A lone histidine sits on the helical surface we are looking at, in the company of three methionines, two valines and a pair of acidic residues. That surface belongs to our target, ClpS, the ATP-dependent Clp protease adapter protein from Aphanothecaceae. Every structure and outcome here is a computed view of the interface, and none was measured at the bench.

Here is the target: MTTEVIEKRSTSSATVRKPAPRYRVLLHNDDFNSMEYVVQTLMQTVAGMTQPQAVDIMMEAHTNGTALVITCALEHAEFYCETLKNHGLTSSIEPDE

And here is our starting minibinder, 90 residues long: GEESVSSFEELLREIRRLIRRFRRFLPRYRRFGRSEELPEIVSEIFRLIRRAIIIGFEEDSEDLQEALRLYRELRRLIAEADWEEEEEHQ

The binder meets ClpS with its second and third helices. Mutations are always in the binder, and the residues they touch are always the target's. We compare each variant with the template, the best design so far.

We begin in helix 2 with Arg50 to Glu and Glu58 to Asp. Arg50 lies against Met59 and forms a salt bridge with Asp56, while Glu58 only grazes Gln51. Predicted affinity is lower, and no reliable binding pose emerges. A likely reason is that an acid now faces Asp56, turning attraction into repulsion.

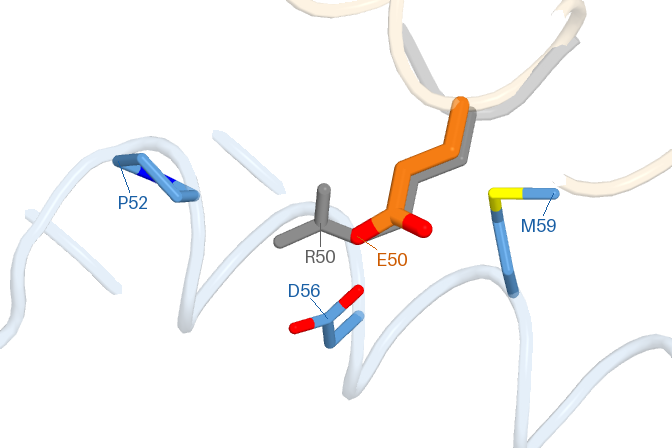
Arg50 to Glu is overlaid on the template's pose near Pro52, Asp56 and Met59, with the old side chain gray, the new one orange and target residues blue. Throughout, dashed lines are the polar contacts of just the one model drawn; the text counts only contacts that most of the models share.

Next come Phe57 to Tyr and Leu68 to Ile. Phe57, in helix 2, nestles among Glu36, Val39, Gln51 and Val55; Leu68, in helix 3, meets Met35 and Glu36. This variant is predicted to bind worse, and its placement is uncertain. The added hydroxyl may be costly to bury, or isoleucine's branching may fit poorly.

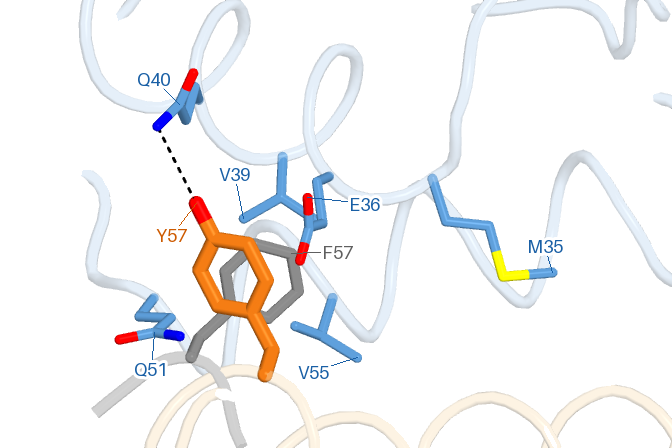
Phe57 to Tyr is shown among the target's Glu36, Val39, Gln51 and Val55.

Now take Arg50 to Asn with Leu68 to Trp, changing the partners of Asp56 and Met35. The pair is predicted to destabilize the complex. We have no dependable pose, but asparagine cannot form a salt bridge, and tryptophan may be too bulky.

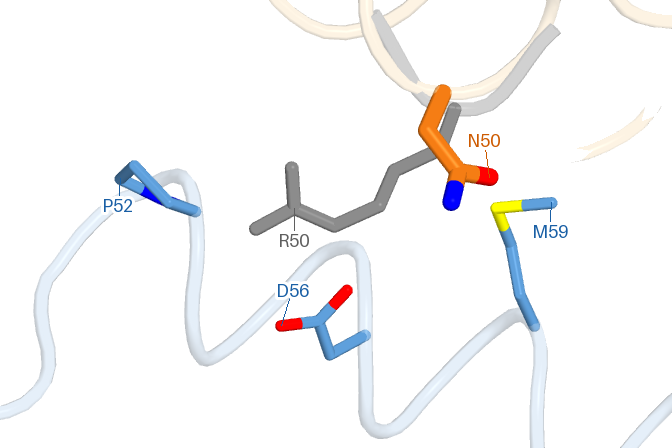
Arg50 to Asn is overlaid on the template's pose beside the target's Asp56 and Met59.

What about Arg50 to His with Ile54 to Ser? The arginine pairs with Asp56, and the isoleucine, one turn along, covers Pro52 and Val55. Predicted affinity falls, leaving the pose unresolved. Histidine is short and mostly neutral, and serine is small and polar, so both charge pairing and hydrophobic cover probably suffer.

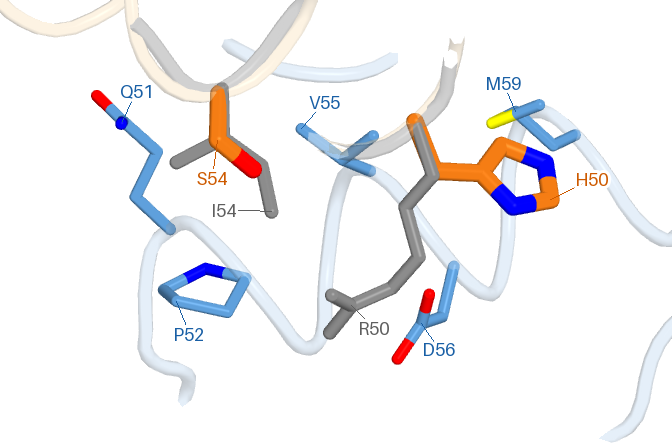
Arg50 to His and Ile54 to Ser are overlaid on the template's pose near the target's Pro52, Val55 and Asp56.

Phe46 to Trp and Phe57 to Thr change two rings in helix 2, one brushing Thr63, the other seated against Val39 and Val55. The variant is predicted to bind worse and cannot be placed reliably. We might suspect threonine of leaving the valines uncovered, though the tryptophan could contribute.

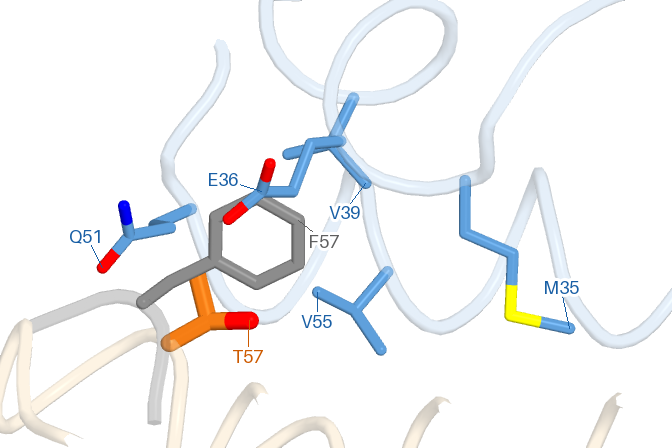
Phe57 to Thr appears with the target's Glu36, Val39, Gln51 and Val55.

Now Arg50 to Phe accompanies Tyr71 to Gln. Arg50 holds the salt bridge; Tyr71, in helix 3, rests on Met35, Met59 and His62, and hydrogen bonds to Thr63 and the backbones of Met59 and Thr63. Predicted affinity is about the same, and the template stays. The binder, however, sits differently: Phe50 lies against Met35, Glu36, Val39 and Val55, while Gln71 just skims Val55. The new ring may compensate by taking over much of the patch Phe57 occupies in the template.

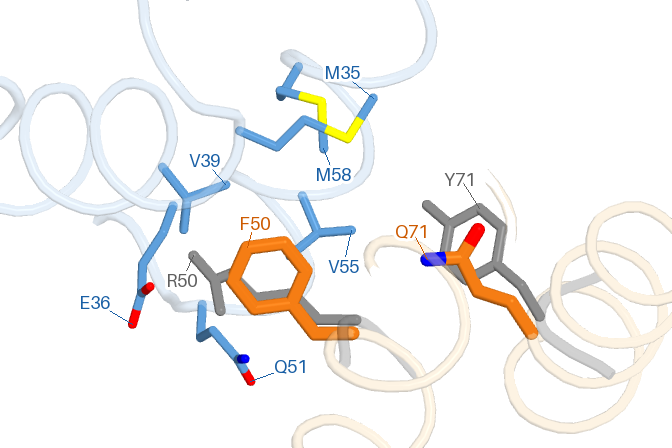
Arg50 to Phe and Tyr71 to Gln appear near the target's Met35, Glu36, Val39 and Val55, with the old binder overlaid on the new pose.

Phe57 to Gln and Tyr71 to Asn replace the rings over the valines and the methionines. This combination is predicted to destabilize the complex, and it yields no trustworthy pose. Polar amides are presumably poor partners for those greasy side chains.

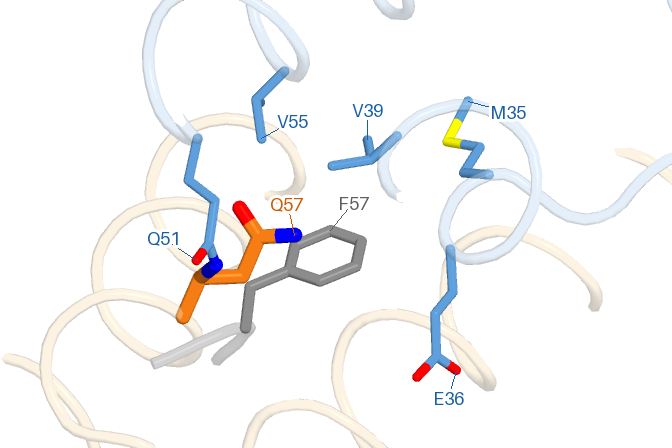
Phe57 to Gln is drawn with the target's Glu36, Val39, Gln51 and Val55.

Consider Ile53 to Glu with Glu58 to Thr. Ile53, in helix 2, leans on Val55 and Met59, whereas Glu58 hardly reaches Gln51. Predicted affinity is lower, with no clear placement. Burying a charge against hydrophobic residues seems the likelier cause.

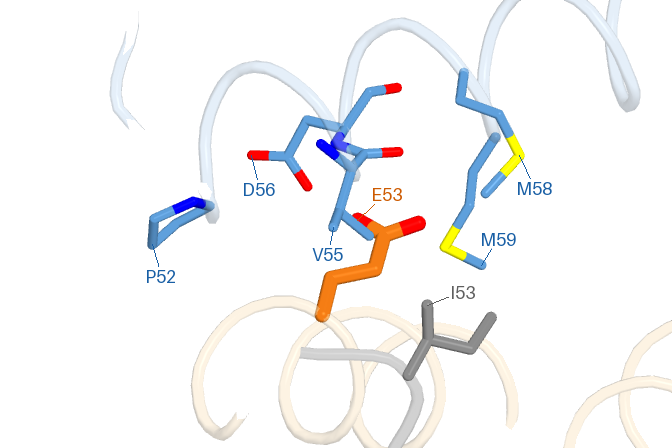
Ile53 to Glu is overlaid on the template's pose by the target's Val55, Asp56 and Met59.

Next we have Arg72 to Lys and Glu88 to Ile. Arg72, in helix 3, touches Met35; Glu88, in helix 4, has no lasting contact with ClpS. The variant is predicted to bind better, and both mutations enter the template. Lys72 still touches Met35 and Ile88 gains no steady partner, so the contacts do not explain the gain.

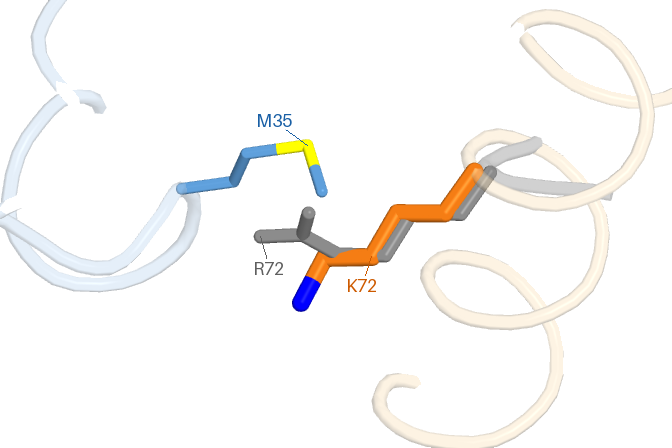
Arg72 to Lys is shown beside the target's Met35.

On this template, Arg50 to Ser and Phe57 to Leu alter the bridge to Asp56 and the ring over Val39 and Val55. Predicted affinity drops sharply, and the pose is uncertain. Serine gives up the charge, and leucine, although hydrophobic, may not fill the space of a flat ring.

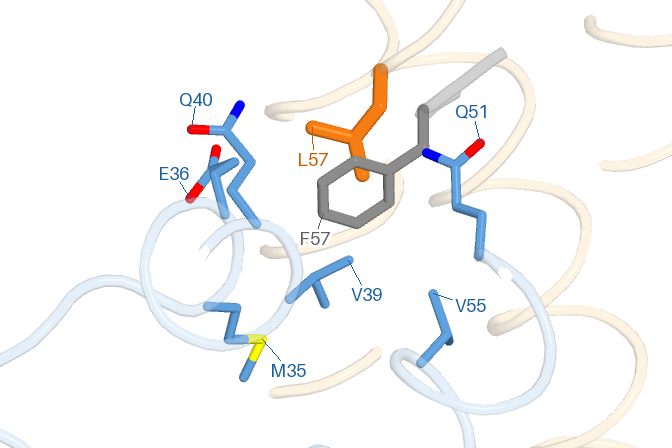
Phe57 to Leu appears among the target's Glu36, Val39, Gln51 and Val55.

Phe57 to Ile changes that same ring, together with Leu68 to Tyr, where the leucine currently touches Met35. This variant is predicted to bind far worse. Without a reliable pose, we can only infer that isoleucine fits the valine patch poorly, or that tyrosine's hydroxyl is unwelcome near Met35.

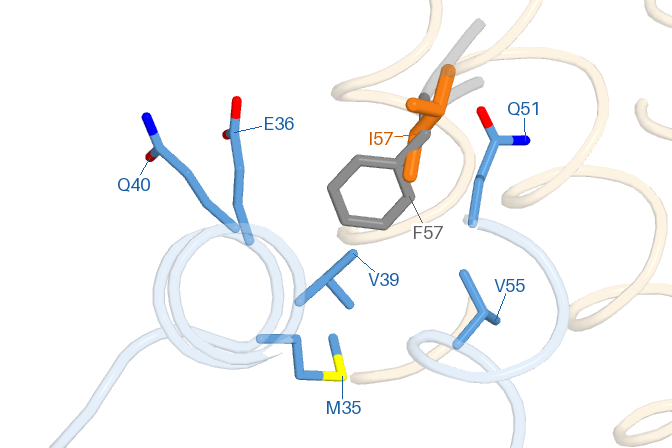
Phe57 to Ile is drawn with the target's Met35, Glu36, Val39 and Val55.

Now for Ile54 to Leu and Arg75 to Val. Ile54 covers Pro52 and Val55; Arg75, in helix 3, lies along His62 and Thr63, hydrogen bonding to the histidine's backbone and side chain. Predicted affinity is much higher, and we carry both mutations forward. Leu54 keeps the same partners, and Val75 rests on His62 without those hydrogen bonds. Leucine may fit better or favor the helix, and valine has less flexibility to lose on binding, but we cannot divide the credit.

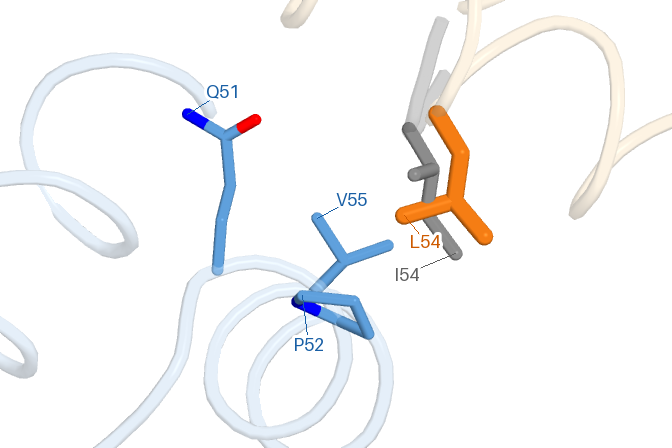
Ile54 to Leu is shown with the target's Gln51, Pro52 and Val55.

Phe57 to Ser and Glu58 to Arg change neighbors, one on the valine patch and one at the fringe of Gln51. Together they are predicted to destabilize the complex greatly. No convincing pose remains, plausibly because serine offers almost none of the ring's surface.

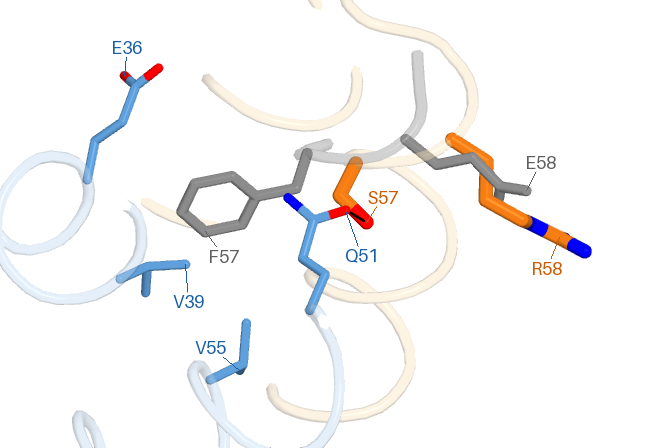
Phe57 to Ser and Glu58 to Arg appear by the target's Glu36, Val39, Gln51 and Val55.

We then see Phe57 to Ser with Tyr71 to Ile, which also replaces the ring against Met35, Met59 and His62. Predicted affinity is far lower, and the placement is doubtful. Probably both helices lose important packing.

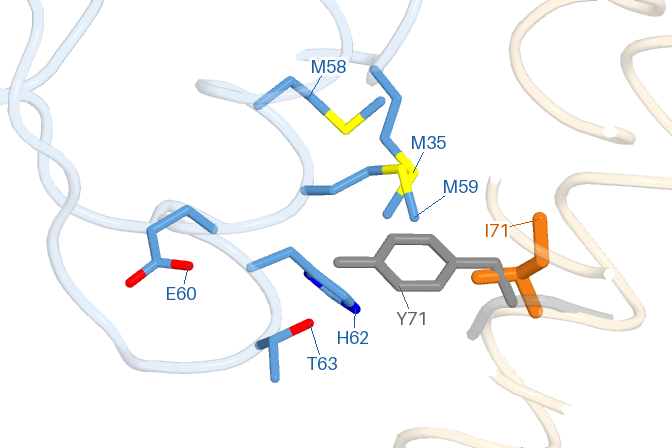
Tyr71 to Ile is overlaid on the template's pose near the target's Met35, Met59, His62 and Thr63.

In helix 3, take Leu64 to Lys and Val75 to Asp. The leucine touches Glu36, and the valine His62. The result is predicted to bind much worse. Lys64 still meets Glu36 and Asp75 even adds a hydrogen bond to His62, while the binder's Tyr71 loses its bond to the Thr63 backbone. Stripping water from the new charges may cost more than their contacts repay.

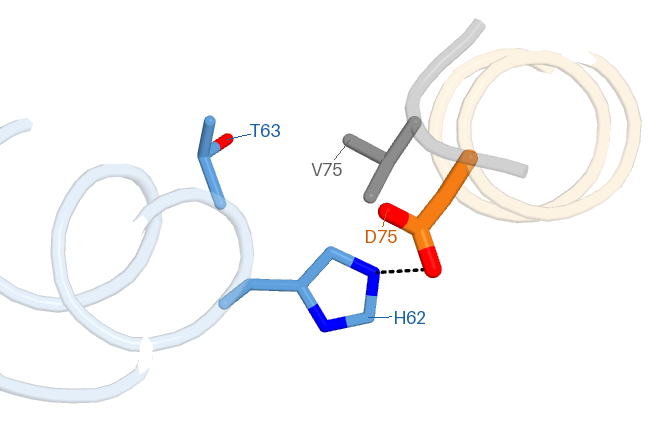
Val75 to Asp is drawn beside the target's His62 and Thr63.

Leu54 to Val and Phe57 to Gly change two residues that share Val55 as a partner. Predicted affinity falls a long way, with no settled pose. Both mutations remove hydrophobic bulk, and glycine may also loosen helix 2.

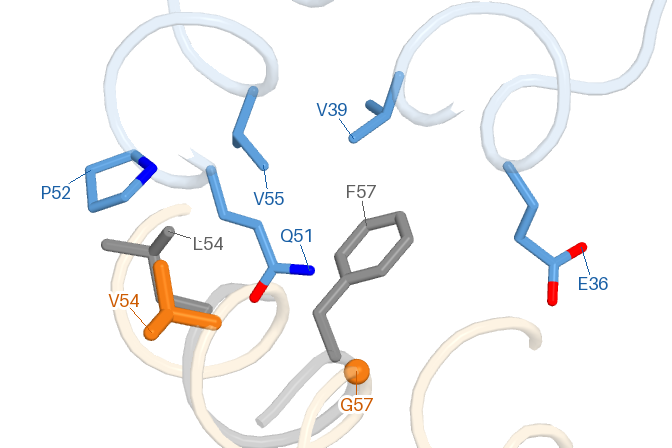
Leu54 to Val and Phe57 to Gly are overlaid on the template's pose near the target's Val39, Pro52 and Val55.

How about Phe46 to Tyr with Arg50 to Ile? Phe46 now rests on Thr63, while Arg50 bridges to Asp56 and touches Met59. The variant is predicted to bind far worse, and its pose is unreliable. Losing the salt bridge is a reasonable explanation, although the new hydroxyl may matter too.

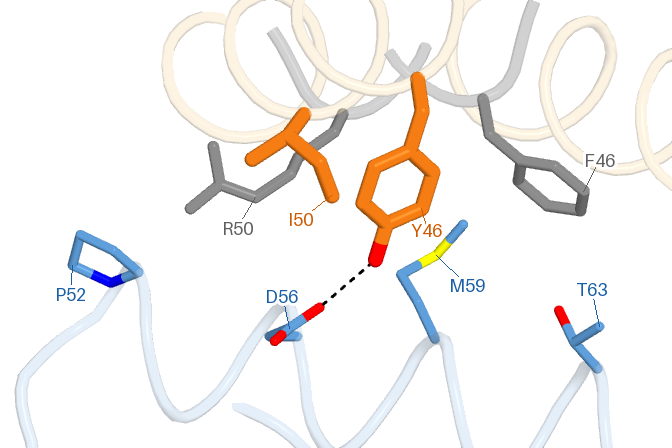
Arg50 to Ile and Phe46 to Tyr appear with the target's Asp56, Met59 and Thr63.

Now take Leu68 to Phe and Tyr71 to Phe. Leu68 touches Met35, and Tyr71 combines ring packing with hydrogen bonds to Met59 and Thr63. The pair is predicted to stabilize the complex, and both are kept. Phe68 reaches Met35, Glu36 and Met58, while Phe71 stays on Met35, Met59 and His62 without hydrogen bonds. The binder's Leu64 leaves Glu36. Broader packing on the methionines may outweigh these losses, though neither mutation is tested alone.

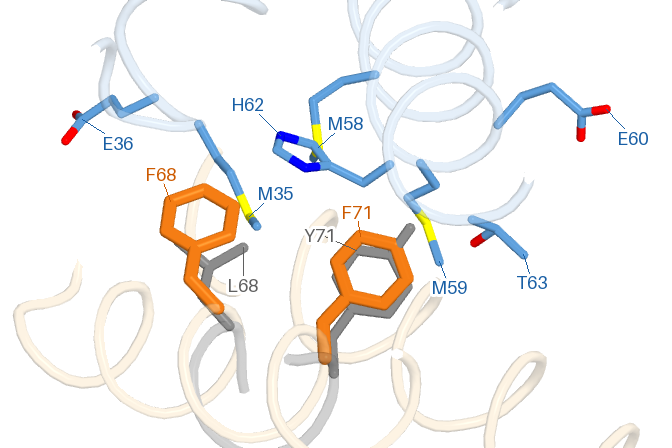
Leu68 to Phe and Tyr71 to Phe are shown against the target's Met35, Met58, Met59 and His62.

That variant is our best overall, with a confidently modelled interface and far higher predicted affinity than the start. It carries Leu54, Phe68, Phe71, Lys72, Val75 and Ile88.

Here is its sequence: GEESVSSFEELLREIRRLIRRFRRFLPRYRRFGRSEELPEIVSEIFRLIRRAILIGFEEDSEDLQEAFRLFKELVRLIAEADWEEEEIHQ

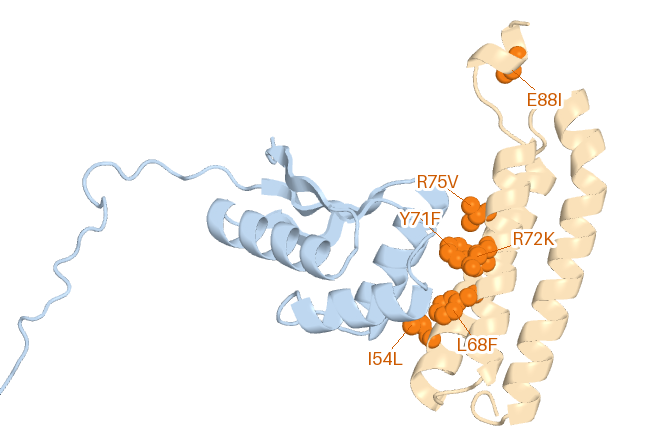
The final complex has the target in pale blue and the binder in pale orange, with side chains that differ from the start as orange spheres.

So what does ClpS want? Remember that the mutations come in pairs, so single positions are read by inference. On the binder's helix 2, the predictions favor Phe57 over the target's Val39 and Val55, aliphatic side chains at 53 and 54 around Val55, and Arg50 opposite Asp56. On helix 3, they favor phenylalanines at 68 and 71 against the target's methionines and a compact, nonpolar valine at 75 beside His62, with the unchanged Gln65 hydrogen bonding to Glu36.

The predictions argue against replacing Phe57, giving up the salt bridge in this pose, or putting acids at 53 or 75. Around His62 and Thr63, they appear to favor well-fitted hydrophobic packing over extra hydrogen bonds.